The starting design was a 90-residue helical minibinder, modelled with its first helix lying across the target, a thioredoxin family protein from Planctomycetota.

Target: MCGAQQSTSRSELPKIGDKAPGWTDLAGTDGKKHSLAALKDQDVIVVCFTCNTCPYAVDYEDRLVALHRKYTDSGQKVRLIAINANTVPGDRMEDMQKRAKDKEFKFSYLWDETQDVARKWGAIYTPEFFVLNKERKIIYRGAMDDSTRAKDVKVKHVELAVEAALAGKTPEVTKTGARGCAIRFKRRRR

Starting design: QFFYDFDEDDELYDYYWLYFQQYLYYIQRPGYSPRREARRVANFILEYFPEAREVAEYILENPEEAPEIMARNFASVEAFQRARRYLREQ

Predicted complex (target, then binder):
């Protein structure tokens, strides 16, 4: 038995309450490099694993723009960071830049080209959300809300988690199942 | 002759994987149109698998069968089994 393969099980991934792994020097659609540590002055970080090509992710794009407007444009110390871990056609930096322009993304849209960040975070789906508090502990993981169709939303999970974090608390619901496309992970054989 | 045994690192597999994820999304929604999605599937086949033109023509004439035909042609074992399970539960 090749025991090394079993050491990569999900039991090694961050859980609710753990400090989130970071990222360093991810390329953004703005032509700059971005690191989680550069956001040290923010109270709440919302991380969304997403991509251009997943229609589930596309269903949420207007809600991401609205979330940024509600919590970042309002002057609150909350930041939304979108991360794409796919490398398939349509999900590359040039495509990401065009989508960010077309949809007027005002939040950072970063490319995890090596997929190291998605793997360390245990991200599986697009869209999939993580909410970090001031200590960068994960206080919520899952879907943005309870419906892929915006008009049917009854429970805004991510917003409830953001509000809890701003109040120094943990949200009542800390985990839900994300519904989306699987991230297209490439094998790491060289 | 309509089934490919893709290497998951093959770029052509990325196009098939990408299309199949989108297709799974569209066939699950209210208002799914078999005729509209059959045209999308046929165009995909003609562009990337032109040797299967007869399958594209068959799908256009039998649009309700497109989901099963696409599921049978997906090479990844776990993705194929997931698609088959979904289609059987519909």

At one end of the site, the binder's Glu8, Asp9, Tyr13, Asp14 and Trp17 met a basic target loop bearing Arg184, Lys186 and Arg187. Further along, its Tyr15 rested on the target's Pro89, while its Leu18, Gln22 and Tyr25 followed the target surface from Thr53 to Asp59. All structures and outcomes were computed, and none was measured. Each set of swaps was made on the best binder so far, called the working design.

The first design, Y13K+L18F, replaced a tyrosine that lay against the target's Arg184 and a leucine that contacted its Thr53. Per the model, the pair probably impaired recognition severely. No reliable pose emerged. Lysine may have been repelled by the basic loop, or phenylalanine may have been too bulky.

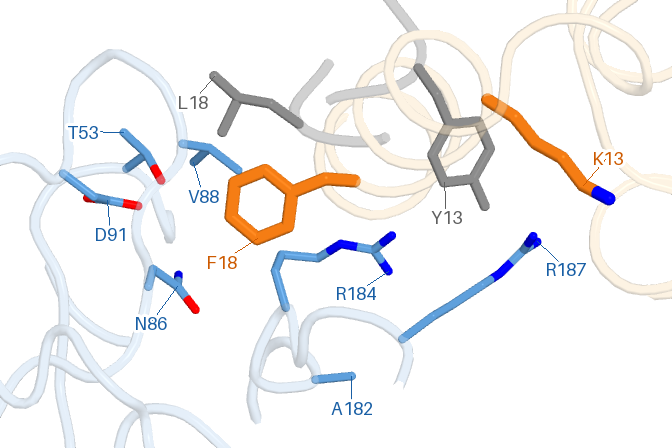
Y13K+L18F near the target's Thr53, Val88 and Arg184, with old side chains in gray, new ones in orange and target residues in blue. In every panel, a dashed line is a polar contact in that particular model; the discussion ignores those that don't recur across predictions.

E8G+L18G+Q21E+Y26I changed Glu8, whose backbone hydrogen-bonded to the target's Arg184, and Leu18 again. It also replaced Gln21, which grazed the target's Cys181 and Ala182, and Tyr26, which grazed its Pro55. This binder was predicted to underperform the working design by a wide margin and could not be placed with confidence. Glycine at position 18 removed a packing side chain and may also have loosened the helix.

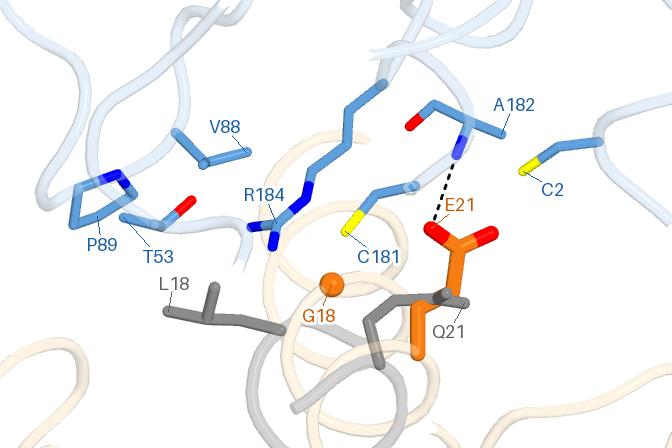
L18G and Q21E beside the target's Thr53, Val88, Cys181 and Ala182.

In Q22D+Y25V, both original residues had lain against the target's Pro55. Gln22 had also hydrogen-bonded to the target's Thr53 backbone, while Tyr25 had packed against its Tyr56 and Asp59 and hydrogen-bonded to the latter. Computed binding deteriorated sharply, leaving the pose uncertain. The shorter replacements probably could not reach these partners, and both are poor helix formers.

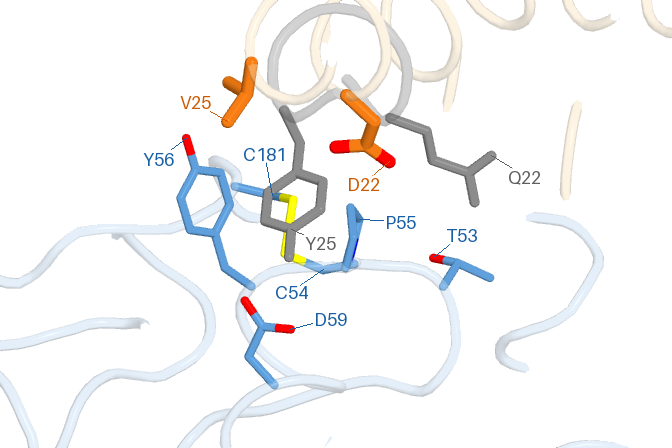
Q22D+Y25V superimposed on the earlier pose, with the target's Thr53, Pro55, Tyr56 and Asp59.

D9N+Y25A+Q28N+R29L altered Tyr25 along with Asp9 and Arg29, which formed salt bridges with the target's Arg187 and Asp59, respectively, and Gln28, which hydrogen-bonded to its Arg179. The variant was dropped, with far worse predicted binding. It had no dependable pose, plausibly because it gave up charge pairing and an aromatic ring together.

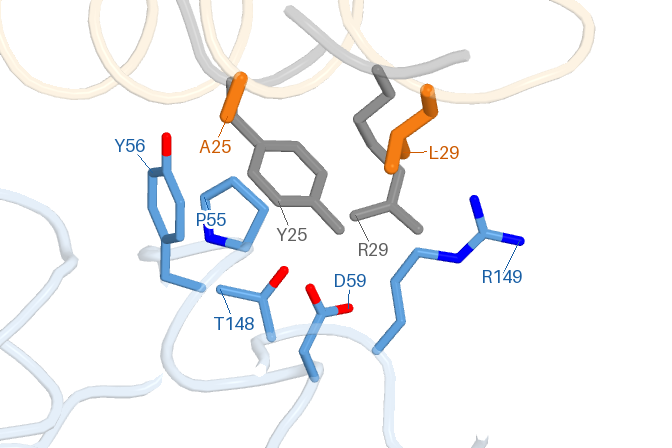
Y25A and R29L overlaid on the earlier pose, near the target's Pro55, Tyr56, Asp59 and Arg149.

F20Y+R84Q involved positions in the binder's first and fifth helices, neither in sustained contact with the target. These swaps were expected to make it bind better, and the variant became the working design. The new residues made no lasting contact either, so the contacts did not explain the gain.

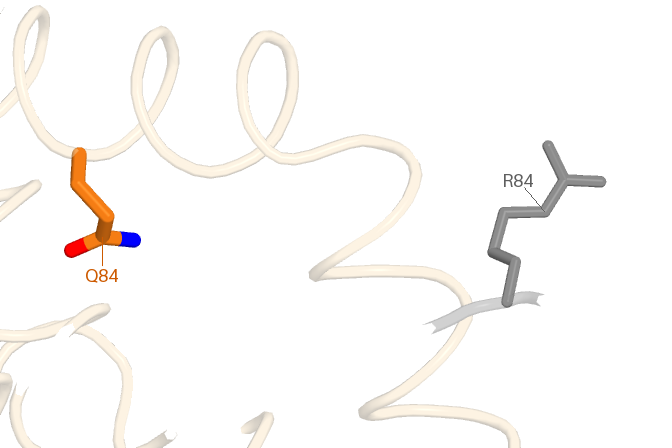
R84Q with the two binders superimposed and no target residue near enough to show.

E8D+Y13F+D14E+Q22N made conservative changes to Glu8, Tyr13 and Gln22, described above, and to Asp14, which rested on the target's Val88 and formed salt bridges with its Arg184 and Lys186. In the model, recognition was probably much impaired, and no convincing pose was found. Since every charge was preserved, side-chain length or the tyrosine hydroxyl may have mattered.

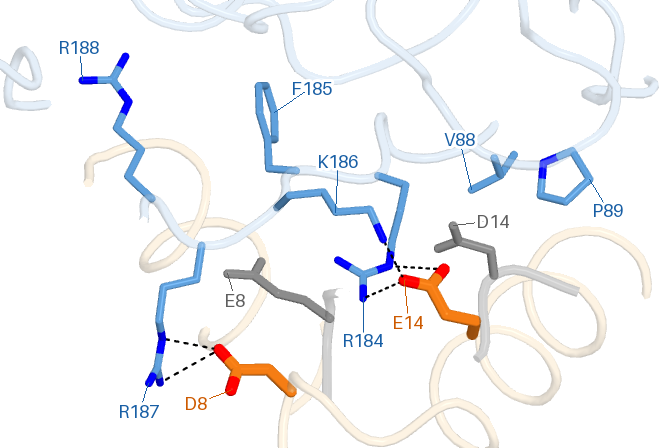
E8D and D14E beside the target's Val88, Arg184, Lys186 and Arg187.

E8R+Y15E+Q21H+R29N replaced Glu8 at the basic loop, Tyr15 on the target's Pro89, Gln21, now against its Cys181, and Arg29, paired with its Asp59. The resulting binder fell far short of the working design in the prediction, and its placement was unresolved. Possible causes included a positive charge beside the basic loop and the loss of a ring over the proline.

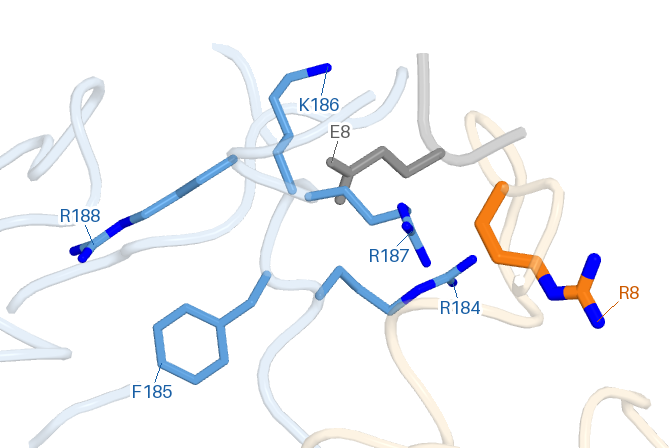
E8R next to the target loop from Arg184 to Arg188.

Q1W+E8M+D14Y+W17K changed the non-contacting Gln1, the acidic Glu8 and Asp14, and Trp17, which lay against the target's Val88 and Arg184. Predicted binding declined steeply, with no trustworthy pose. Removing acids and adding a lysine probably made the binder a poor electrostatic match for the basic loop.

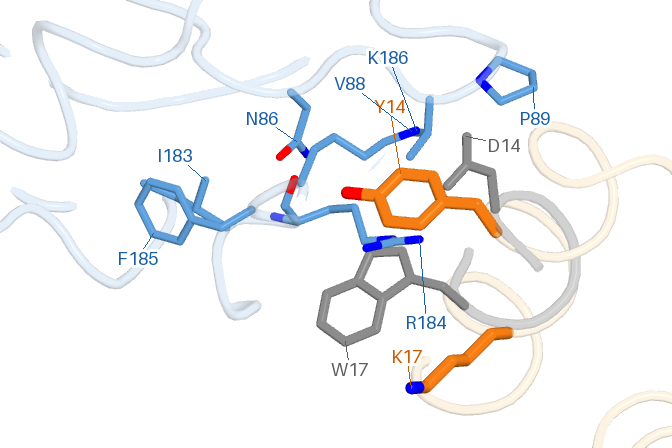
D14Y and W17K superimposed on the earlier pose, with the target's Val88, Arg184 and Lys186.

None of the residues replaced in L12D+S33T+E37F+I69V had consistently touched the target. The variant was kept as the working design, with far better predicted binding. The new side chains also stayed off the interface, but the pose shifted. The binder's Glu11 and Asp14 gained packing on the target's Pro89, and its Gln28 hydrogen-bonded to the target's Tyr56. In this pose the fifth helix also engaged the target, through the binder's Val77, Phe80, Gln84 and Arg88. The swaps presumably acted indirectly, and none could be credited individually.

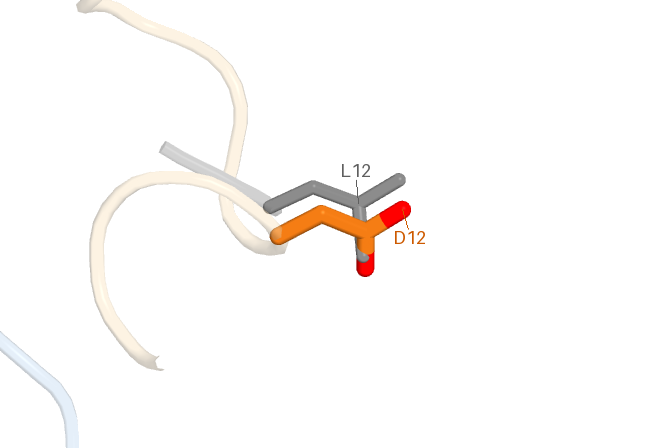
L12D, with no target residue close enough to be drawn.

Q22K+R88N changed Gln22, still bonded to the target's Thr53 backbone, and Arg88, which hydrogen-bonded to the target's Pro55 backbone, packed against its Val58 and formed a salt bridge with its Asp59. The swaps were expected to make binding much worse. Lys22 kept the Pro55 packing but not the hydrogen bond, and Asn88 only brushed Val58. The binder's Gln28 and Gln84 lost their hydrogen bonds too, and a new salt bridge between its Asp9 and the target's Arg189 apparently could not compensate.

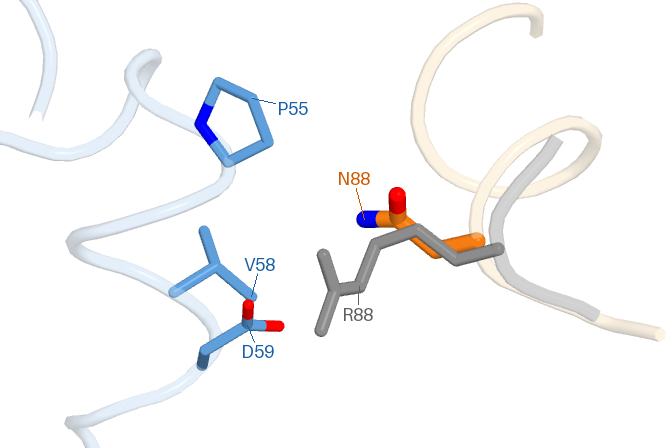
R88N beside the target's Pro55, Val58 and Asp59.

D12L+Y20F+V77T+Q84R restored the starting residues at positions 12 and 20, both off the interface, and at 84, where glutamine now hydrogen-bonded to the target's Thr53 backbone. It also replaced Val77, which sat on the target's Pro89 and Gly90. According to the model, recognition probably suffered greatly. The pose moved, and none of the new residues held a contact. The binder lost packing from Leu18 to the target's Pro89 and from Phe80 to its Thr53, as well as Arg88's hydrogen bond. It gained contacts from Trp17 to the target's Ala182 and from Arg29 to its Asp59, but disengagement of the fifth helix likely outweighed them.

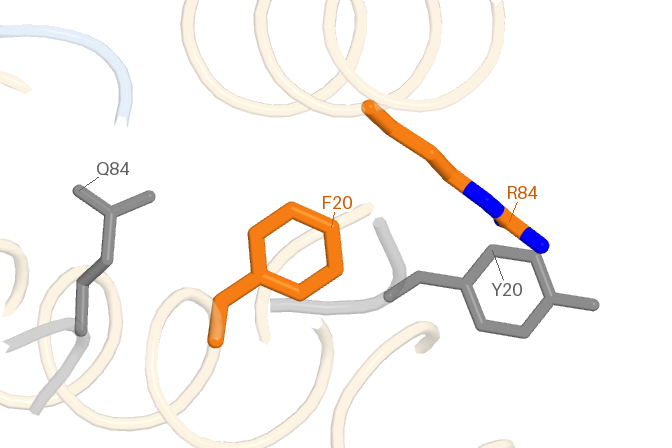
Q84R and Y20F with the two binders overlaid and no target residue within drawing range.

Y25E+Q28L+V77R+Q84L altered Tyr25 and Gln28, both at the target's Tyr56, and the fifth-helix contacts Val77 and Gln84. This binder was computed to perform far below the working design and lacked a credible pose. Leucine side chains cannot hydrogen-bond as the glutamines did, and the target's Asp59 may have repelled Glu25.

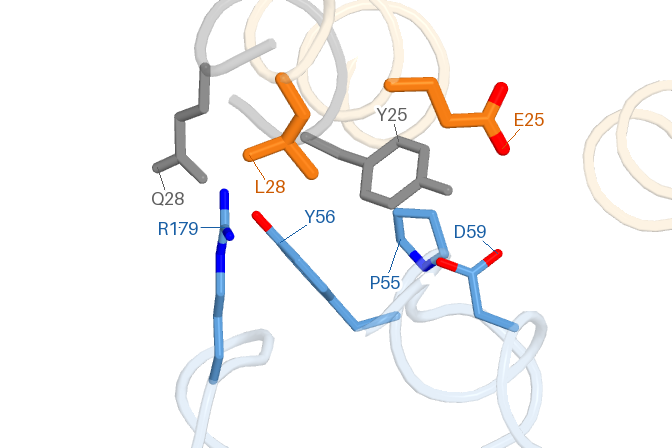
Y25E and Q28L overlaid on the earlier pose, near the target's Pro55, Tyr56, Asp59 and Arg179.

E8K+Y13R+Y25L+Q28E replaced Glu8 and Tyr13 at the target's Arg184, and Tyr25 and Gln28 at its Tyr56. Modelled binding worsened greatly, and no pose could be assigned with confidence. The added positive charges probably opposed the basic loop, while leucine lacked the hydroxyl needed for the target's Asp59.

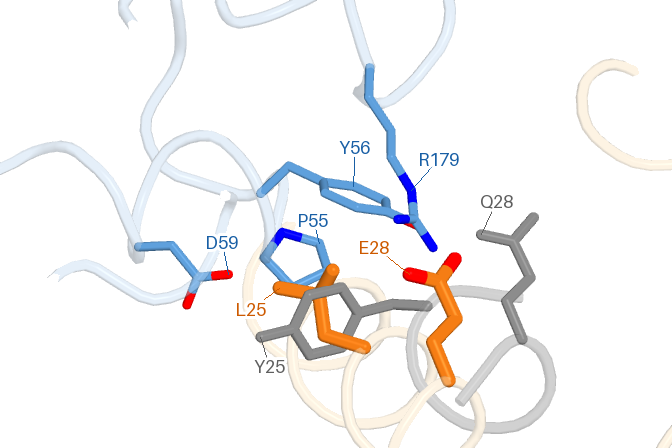
Y25L and Q28E superimposed on the earlier pose, with the target's Pro55, Tyr56, Asp59 and Arg179.

Q84E+R88Q changed the fifth-helix residues that hydrogen-bonded to the target's backbone at Thr53 and Pro55, with Arg88 also pairing with its Asp59. The variant was discarded, as predicted binding was much weaker. Neither replacement maintained a contact, and the binder's Val77 and Phe80 lost their packing. Glutamate cannot donate a hydrogen bond and glutamine cannot form a salt bridge, so the helix had probably lost its polar anchors.

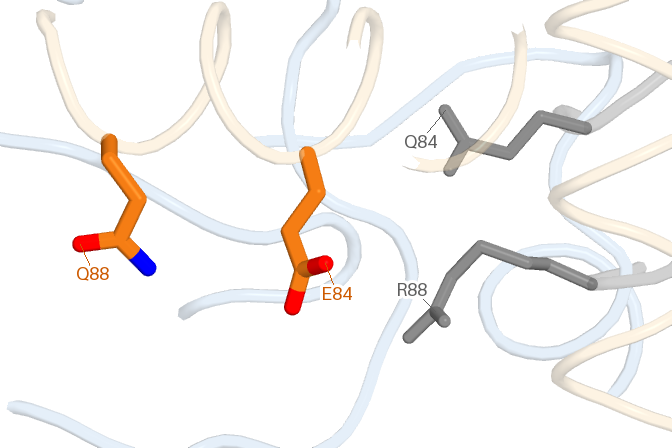
Q84E+R88Q with the two binders superimposed and no target residue near enough to appear.

Q28E+A42V+V55L+V77E replaced Gln28, bonded to the target's Tyr56, the non-contacting Ala42 and Val55, and Val77, on the target's Pro89 and Gly90. These swaps were predicted to make the binder bind worse, though less drastically. Glu28 kept the hydrogen bond and added a salt bridge to the target's Arg179. Glu77 stayed on Pro89 and hydrogen-bonded to the Gly90 backbone, but lay near the target's Asp95. That repulsion, or the swaps outside the interface, may have outweighed the new bonds.

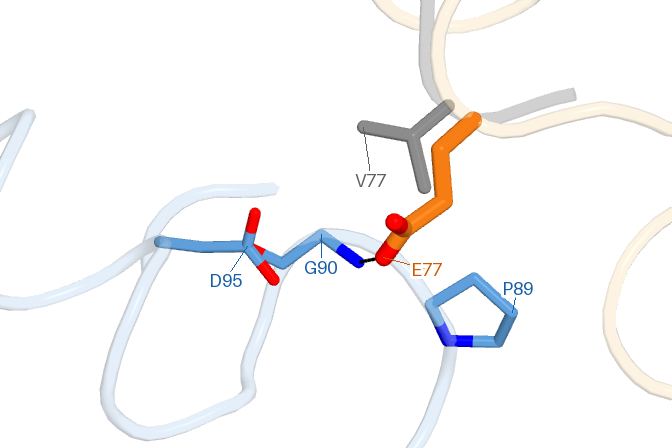
V77E beside the target's Pro89, Gly90 and Asp95.

The best design overall carried L12D+F20Y+S33T+E37F+I69V+R84Q. Its interface was modelled with confidence, and it was predicted to bind far better than the starting design.

Final design: QFFYDFDEDDEDYDYYWLYYQQYLYYIQRPGYTPRRFARRVANFILEYFPEAREVAEYILENPEEAPEVMARNFASVEAFQRAQRYLREQ

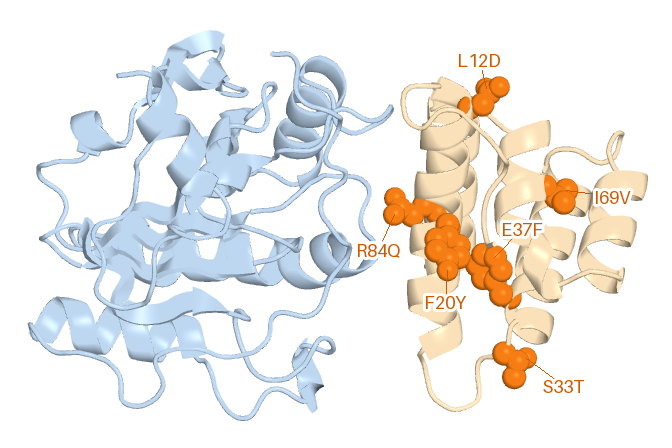
The final complex, with the target in pale blue, the binder in pale orange and side chains that differ from the start as orange spheres.

The predictions favored a binder that engaged this target with both its first and fifth helices, although swaps were always combined and single-position preferences remained inferences. The target's basic loop suited acidic residues at binder positions 8 and 14, with aromatics at 13 and 17 against its Arg184. The target's Thr53, Val88 and Pro89 suited nonpolar packing from the binder's Tyr15, Leu18, Val77 and Phe80. The target surface from Thr53 to Asp59 called for side chains with reach and hydrogen-bonding capacity: glutamines at binder positions 22, 28 and 84, tyrosine at 25 and arginine at 88. The predictions argued against positive charge facing the basic loop, acids near the target's Asp59 or Asp95, and shortening the polar anchors. Both predicted gains came from positions that had not been touching the target, which favored varying the rest of the binder while preserving these contacts.